# Designing a minibinder against a fungal hypersensitive response-inducing protein

A valine on one strand of this target offers a small, greasy foothold in a site otherwise rich in serine, threonine, glutamine and glycine. The target is a hypersensitive response-inducing protein from Sordariomyceta fungi, and the binder was a 64-residue miniprotein.

Target sequence: MQFSTAIVVLASAMSASAETLFSVSDFTAACIPHSSQCSYNFKVLQPGTGETTGVTCSAQKTSDGTLPAVTDGTCTDSARTWTISKPAAGGLTLTVSQQVSAASSQSGSYTIPASDLTTSQTGASVQQSYTGPTAFDLSD

Starting binder: QEYKIALIDGQLVVAPGMSRREFERELRAAFRRMKRGNPRLYRRHRRDIAREAERTFREAERRR

Predicted starting complex, target first:
């Protein structure tokens, strides 16, 4: 006696926006002890394009020992741009954008939670750094 | 001379001397990769990418 059970999962047509648009690796962010400077460094890769290495993105900004917003982030040998914004709830939102046309871009974001931002003391210097995973995906 | 389209950051290249047939082959291959690996990018932007690539190809033809 054979029983066949077919489970039909009707996938509703969902306009999901959670698919990965960019992949970040080697992400570092720190304010430098005994300095007014903080730095961001990371690699970003757009999956599905044949890209295998990604591009290097970085900035160094003057701040007060806390990781600052970035409005003008650029990447080496790439037209990609990036920003860091500081949400009211805490943390940092990294957004990477790549222009598609004169009027449109593809953008992906990830919000670093405040729990991944650590304040440390080095002598008399108190400074913030990122202590979370060095790789994460950007989505919209 | 190499031309790049903004969306794929140099991953689709229109080279001097590239024929129409070679251009179309490369564009189809790029779209297959994109549909597989970044379907949101493909669905949202394929027409804009194709339009810009065509514009770039025609610009390269004019410089010959």
């Amino acid at each position: 006696m054979q029983f066949s059970t077919a489970i039909v999962v009707l996938a509703s047509a969902m306009s999901a926006s959670a698919e990965t648009l960019f992949s970040v690796s080697d992400f570092t962010a720190a304010c430098i002890p005994h300095s007014s400077q903080c730095s961001y460094n990371f690699k970003v890769l757009q999956p599905g394009t044949g890209e295998t290495t990604g591009v290097t993105c970085s900035a160094q900004k003057t701040s007060d020992g806390t990781l600052p917003a970035v409005t003008d982030g650029t990447c080496t040998d790439s037209a990609r741009t990036w920003t860091i914004s500081k949400p009211a709830a805490g943390g940092l939102t990294l957004t990477v954008s790549q222009q598609v046309s004169a009027a449109s871009s593809q953008s992906g974001s990830y919000t670093i939670p405040a729990s991944d931002l650590t304040t440390s003391q080095t002598g008399a210097s108190v400074q913030q750094s990122y202590t979370g995973p060095t790789a994460f995906d950007l989505s919209d | 001379q190499e031309y790049k389209i903004a969306l794929i950051d140099g991953q689709l290249v229109v080279a001097p001397g590239m024929s129409r047939r070679e251009f179309e082959r490369e564009l189809r291959a790029a779209f297959r990769r994109m549909k597989r690996g970044n379907p949101r990018l493909y669905r949202r932007h394929r027409r804009d990418i194709a339009r810009e690539a065509e514009r770039t190809f025609r610009e390269a033809e004019r410089r010959r």

In the starting model, the binder's Leu7, on its first strand, and His45, on its second helix, both rested on that valine, target Val100. Other binder residues met the target loop around Gly48 and the charged target residues Glu19, Arg80 and Asp140.

All structures and binding outcomes here were computed, and none was measured. A script chose the edits, applying them to the best design so far, the incumbent.

## Around the second helix

Serine in place of Asn38 yielded a binder predicted to grip the target less firmly than the starting design. In the loop before the second helix, Asn38 had hydrogen-bonded to the backbone of target Leu21 and Pro47. Serine may be too short to bridge the two, though the variant had no reliable pose to confirm this.

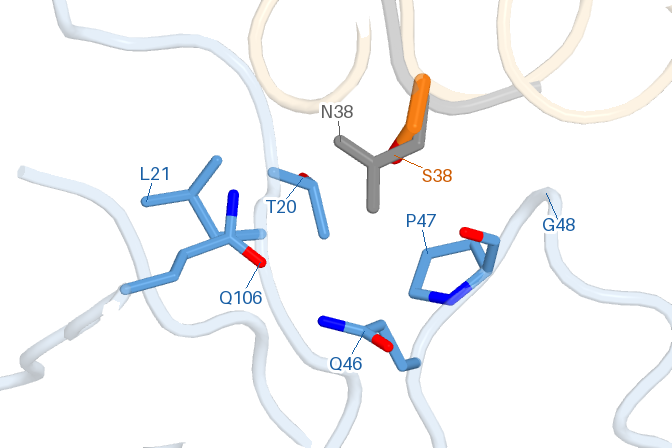
Serine in place of Asn38, overlaid on the earlier pose near target Leu21, Pro47 and Gln106, with the old side chain gray, the new one orange and target residues blue. The close-ups each come from a single predicted structure, whose polar contacts are dashed; the text counts only contacts that most of the models share.

The variant with threonine in place of Arg40 and aspartate in place of Glu52 was predicted to bind far better. Both sit on the second helix. Thr40 gave up arginine's salt bridge to target Asp140 but stayed against target Leu21 and hydrogen-bonded to target Glu19. Glu52 had only grazed the target, whereas the shorter Asp52 nestled against target Ser101 and bonded to the backbone of target Ala102. Binder Asn38 also gained a hydrogen bond to target Gln106. Either edit could have contributed, and both were carried forward in the new incumbent.

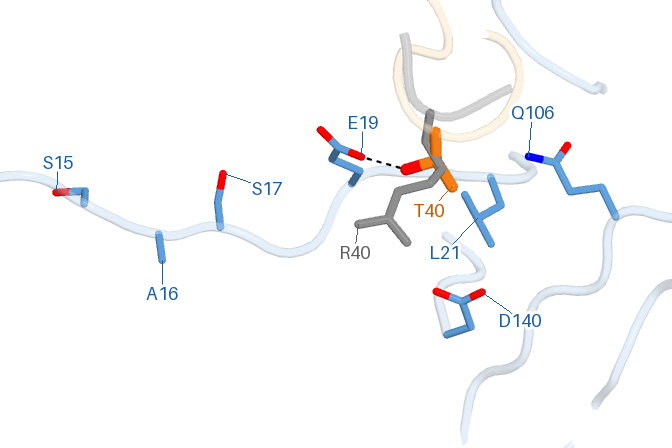
Threonine in place of Arg40, with target Glu19, Leu21, Gln106 and Asp140.

## The first strand and the loops

When arginine in place of Ala6 and glutamate in place of Asn38 were introduced, predicted binding declined sharply. Ala6, on the first strand, had made no stable contact, while Asn38 had bonded to three target residues. Glutamate cannot donate hydrogen bonds as an amide does, which may have mattered, but the pose was uncertain and the edits cannot be separated.

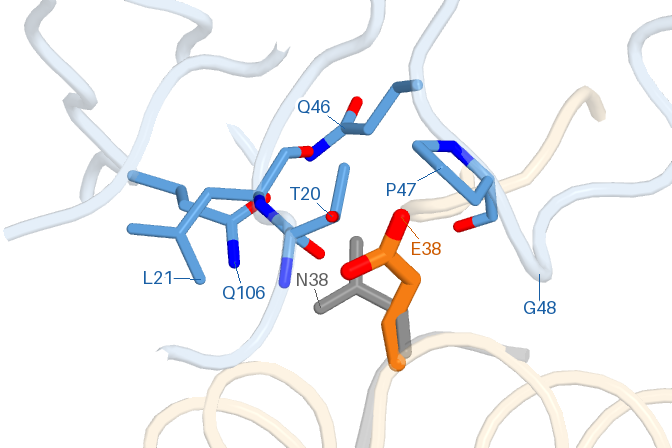
Glutamate in place of Asn38, overlaid on the earlier pose near target Leu21, Pro47 and Gln106.

Histidine in place of Asp9 produced weaker predicted binding. From the loop after the first strand, aspartate had hydrogen-bonded to target Ser78 and the backbone of target Ala79. Histidine merely brushed target Arg80, suggesting that a bulky ring fits here less well than a compact carboxylate.

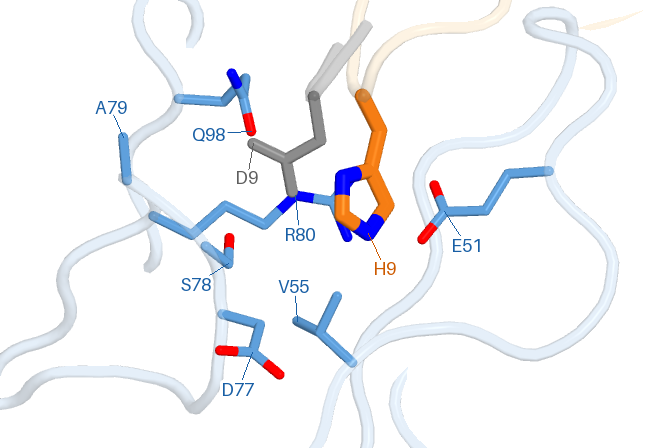
Histidine in place of Asp9, with target Ser78, Ala79 and Arg80.

The sequence containing lysine in place of Gln11 bound far more tightly in the model. Neither side chain, on the second strand, kept a lasting hold on the target. Elsewhere, binder Leu7 gained backbone hydrogen bonds to target Thr49 and binder Tyr3 settled on target Gly50, while Asp9 lost its bond to target Ala79. The benefit seems indirect, perhaps a reseating of the first strand. This design became the incumbent.

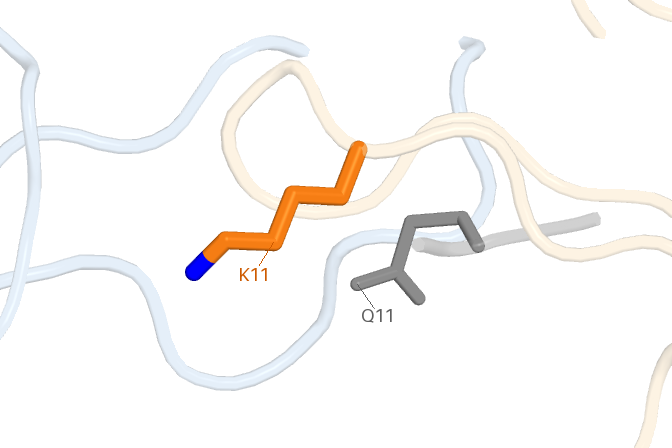
Lysine in place of Gln11, with the old binder overlaid on the new pose and no target residue near enough to draw.

Isoleucine in place of Tyr3, together with asparagine in place of Asp9, yielded a less firm predicted grip. Near the binder's N-terminus, Ile3 lost tyrosine's contact with target Gly50. Asn9 still bonded to target Ser78 and reached the backbone of target Asp77, but lacked the salt bridge to target Arg80 that Asp9 made in this incumbent. Losing the ring, the charge or both could explain the drop.

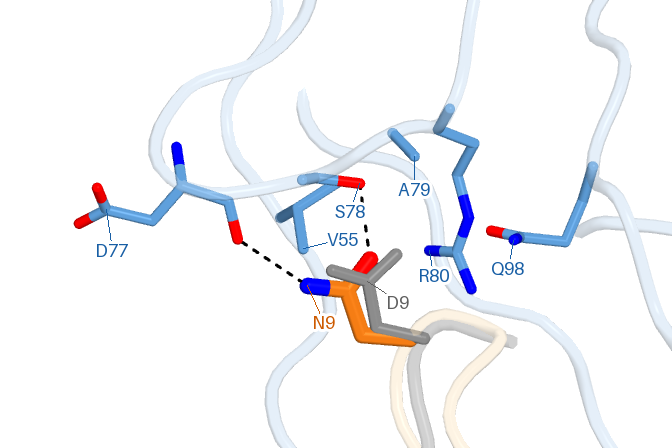
Asparagine in place of Asp9, with target Asp77, Ser78 and Arg80.

## The helices at the edges of the site

The variant with threonine in place of Arg33 was predicted to bind much worse. Arg33, on the first helix, had only skimmed target Gly48. Threonine made closer contact there, although binder Asn38 lost its bond to target Gln106. Branching close to the backbone tends to disfavor a helix, but the contacts alone do not explain so large a loss.

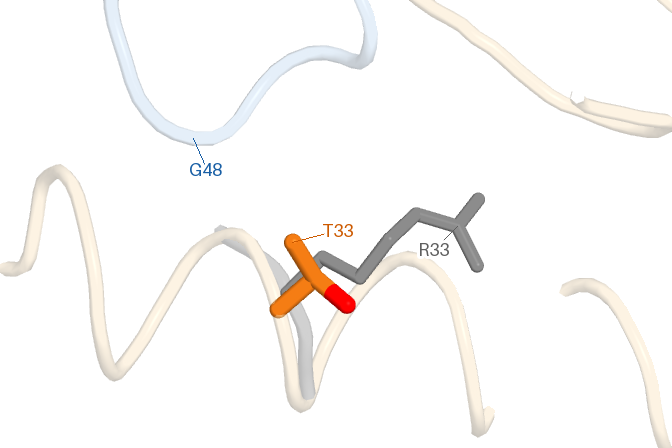
Threonine in place of Arg33, beside target Gly48.

When lysine in place of Arg33 and glycine in place of Asp48 were introduced, modelled binding fell steeply. Lysine kept the charge and the faint contact with target Gly48. On the binder's second helix, glycine removed aspartate's hydrogen bond to target Ser104 and may have loosened the helix. Neither edit can be singled out.

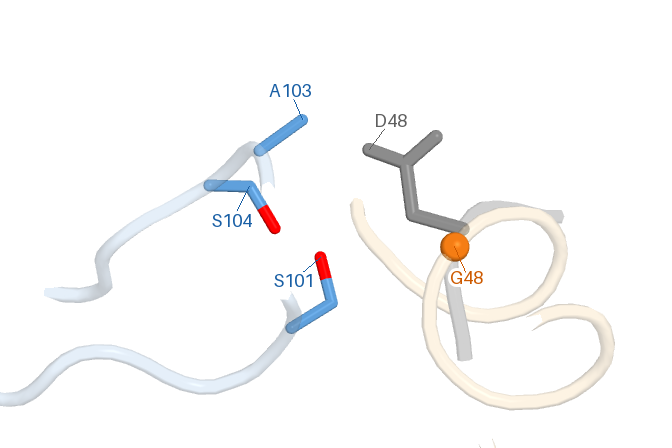
Glycine in place of Asp48, with target Ser101, Ala103 and Ser104.

Tyrosine in place of Pro39 left predicted binding about the same, and the incumbent stayed. Proline, at the start of the second helix, had lain against target Glu19, which tyrosine hardly reached. Binder Thr40 and Arg43 also lost their hydrogen bond and salt bridge to that glutamate, while binder His45 gained packing on target Ser104. The Glu19 contacts therefore looked dispensable, or at least replaceable.

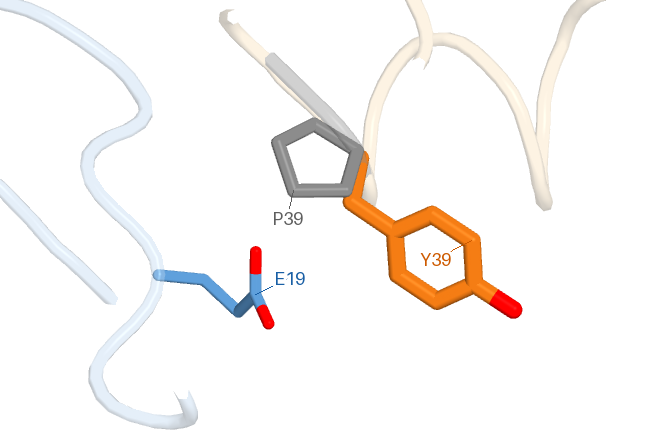
Tyrosine in place of Pro39, beside target Glu19.

## Between the target's Thr49 and Val100

The sequence containing alanine in place of Leu7 and glutamate in place of Ala30 was predicted to bind far more loosely. Leu7 had spanned target Thr49 and Val100. Alanine still touched the valine, but its backbone bonded to target Gln98 instead of Thr49, and binder Tyr3 and Ile8 left target Gly50. Glu30, on the first helix, stayed peripheral, like the alanine before it. The first strand apparently shifted, though either edit could be responsible.

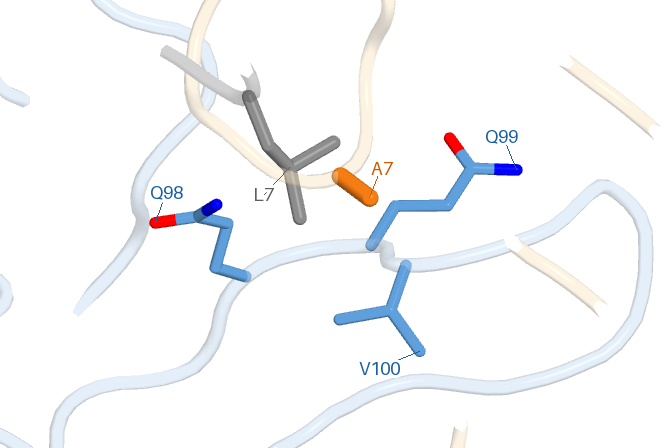
Alanine in place of Leu7, with the old binder overlaid on the new pose near target Gln98, Gln99 and Val100.

Phenylalanine in place of Arg44, with asparagine in place of His45, produced much weaker predicted binding. On the second helix, Asn45 preserved histidine's contacts with target Val100 and Ser104, but Phe44 found nothing to replace the salt bridge to target Asp140. Binder Leu7 also slipped off the valine. The lost charge pair is a plausible cause, although it was not tested alone.

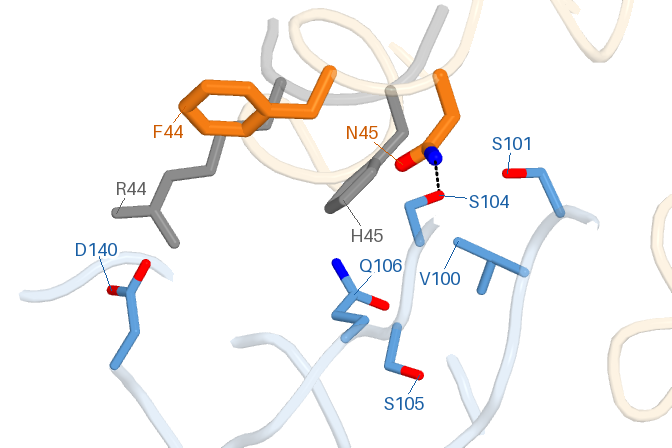
Phenylalanine in place of Arg44 and asparagine in place of His45, with target Val100, Ser104 and Asp140.

Asparagine in place of Ala6 and leucine in place of Ile8 yielded a far less firm predicted grip. Position 6 traded faint contacts near target Thr49 for faint ones near target Val100. Leu8 leaned on target Thr49, whereas isoleucine had covered target Gly50 and Glu51, and binder Leu7 lost its backbone bonds to Thr49. Together the edits seem to have displaced the first strand.

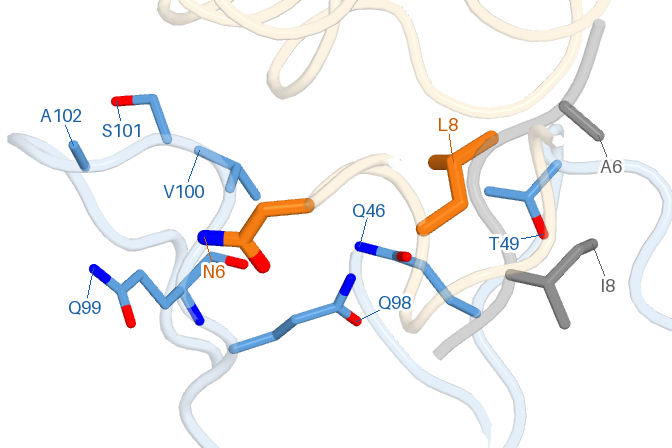
Asparagine in place of Ala6 and leucine in place of Ile8, with target Thr49, Gln99, Val100 and Ser101.

The variant with threonine in place of Ile8 was predicted to bind much worse. Threonine keeps isoleucine's strand-friendly branching but is smaller and polar. It lost the packing on target Gly50 and Glu51 and scarcely met target Thr49, so isoleucine's nonpolar bulk probably matters as well as its shape.

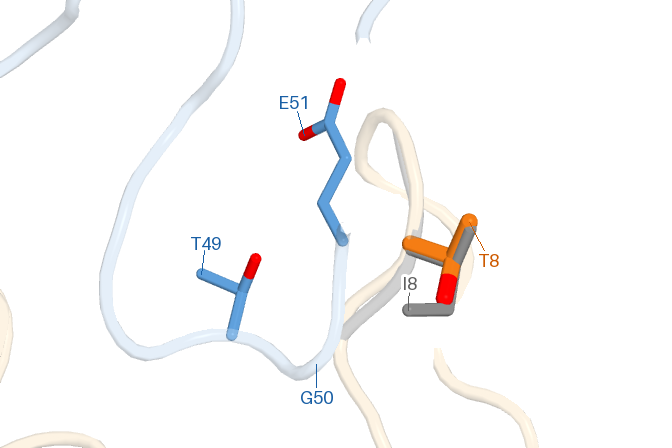
Threonine in place of Ile8, with target Thr49, Gly50 and Glu51.

## Along the second helix

When glutamate was restored in place of Asp52, predicted binding declined. The longer side chain lost the contacts with target Ser101 and Ala102, and binder Asp48 lost its bond to target Ser104. With the charge unchanged, length is the likely cause. This isolated reversal suggests that Asp52 supplied at least part of the earlier double edit's gain.

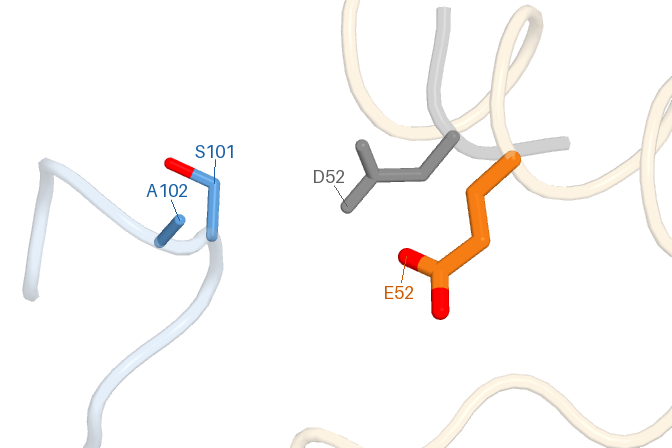
Glutamate in place of Asp52, with target Ser101 and Ala102.

Valine in place of Pro39, combined with isoleucine in place of Arg43, produced far weaker predicted binding. Both original residues had contacted target Glu19, and the variant could not be placed with confidence. Since the Tyr39 design had shed those contacts at little cost, two branched side chains may instead have disturbed the helix.

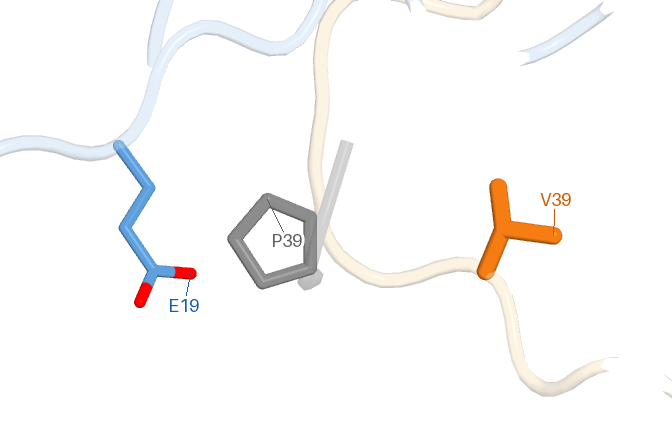
Valine in place of Pro39, overlaid on the earlier pose beside target Glu19.

The sequence containing glutamate in place of Leu41 and isoleucine in place of Arg43 bound far more loosely in the model, again without a dependable pose. Leu41 had packed against target Val100 and Gln106, where a charge would probably be costly to bury. Isoleucine also cannot pair with target Glu19 as arginine did, so the cause remains unresolved.

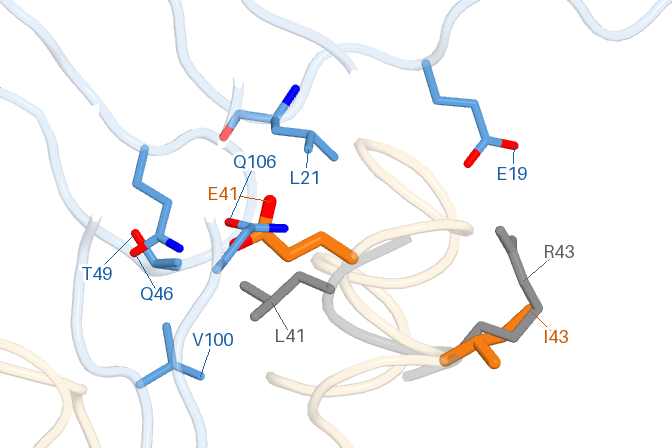
Glutamate in place of Leu41 and isoleucine in place of Arg43, overlaid on the earlier pose near target Glu19, Val100 and Gln106.

Tyrosine in place of His45 yielded a less firm predicted grip. It still lay on target Val100, but exchanged histidine's hydrogen bond to target Ser104 for packing there and a bond to the backbone of target Ser105. The larger ring may fit less comfortably, though its contacts show no clear defect.

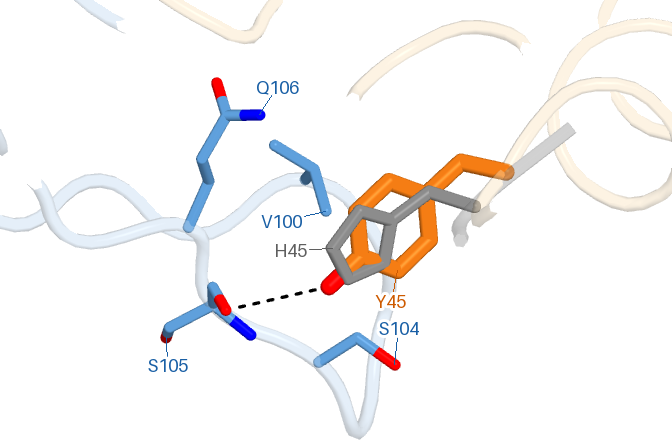
Tyrosine in place of His45, with target Val100, Ser104 and Ser105.

## Near the target's Val100 and Glu19

The variant with glutamate in place of Leu7 and histidine in place of Arg43 was predicted to bind far worse. Glu7 lost leucine's hold on target Thr49 and only grazed target Val100, while binder Tyr3 and Ile8 again left target Gly50. His43 made no lasting contact to replace the salt bridge with target Glu19. A carboxylate seems ill suited to the valine's surface, but both edits may have contributed.

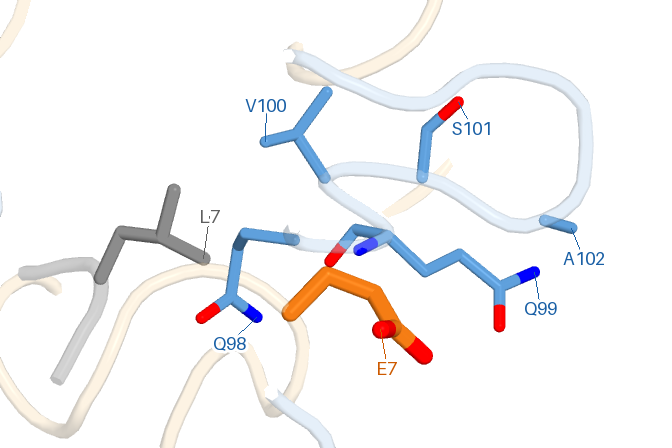
Glutamate in place of Leu7, with the old binder overlaid on the new pose near target Gln99, Val100 and Ser101.

When valine in place of Thr40 was introduced, predicted binding held roughly steady, and the edit was not kept. Similar in shape to threonine, valine rested on target Glu19 and Leu21 without the hydrogen bond to Glu19. The hydroxyl thus appeared unnecessary.

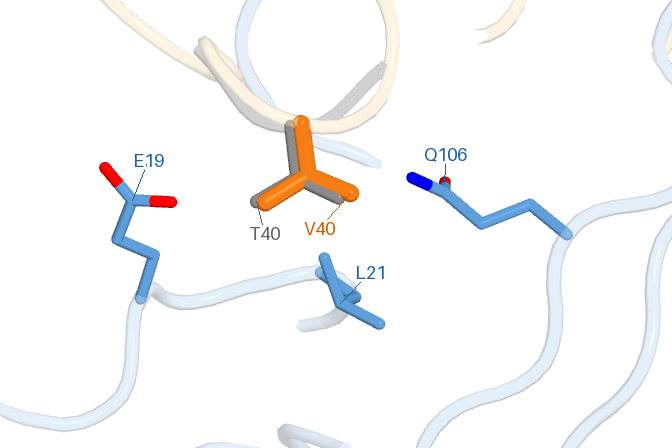
Valine in place of Thr40, with target Glu19, Leu21 and Gln106.

## The whole interface

The best design overall carried lysine in place of Gln11, threonine in place of Arg40 and aspartate in place of Glu52. It was predicted to bind far better than the starting design, with a confidently modelled interface.

Final binder: QEYKIALIDGKLVVAPGMSRREFERELRAAFRRMKRGNPTLYRRHRRDIARDAERTFREAERRR

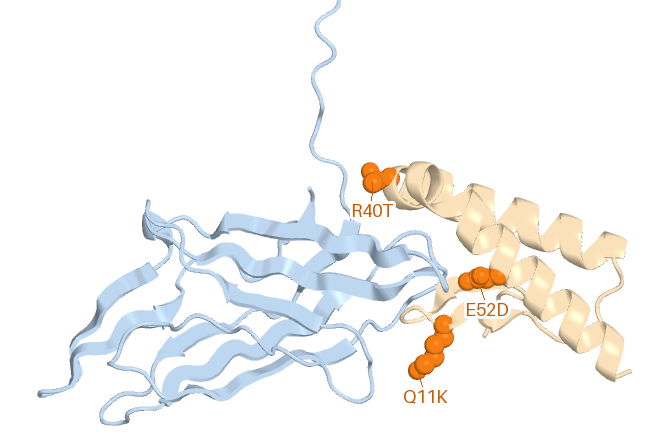
The final complex, with the target pale blue, the binder pale orange and side chains that differ from the start as orange spheres.

## What this target wants

The predictions favor a first strand seated along the target's Thr49 to Glu51 loop. On the binder, that means nonpolar Leu7 and Ile8, with Tyr3 nearby and lysine at position 11, which appears to help indirectly. They also favor compact polar residues against the target's loops: Asp9 at target Ser78 and Arg80, Asn38 at the backbone of target Leu21 and Pro47, and Asp52 at target Ser101 and Ala102. Binder Met34 adds a backbone bond to target Gly48, and arginine was preferred beside it at position 33, for unclear reasons.

On the second helix, the predictions favor keeping Leu41 and His45 over target Val100, Asp48 by target Ser104 and Arg44 opposite target Asp140, along with Arg43. Of these, only His45 was edited alone, and the cases for Tyr3 and Leu7 likewise rest on paired edits. There is more freedom near target Glu19, where binder position 39 tolerated tyrosine and position 40 accepted threonine or valine.

The modelled results argue against acidic residues facing target Val100, a smaller polar residue at binder position 8, serine at 38, and bulkier or longer side chains at 9, 45 and 52.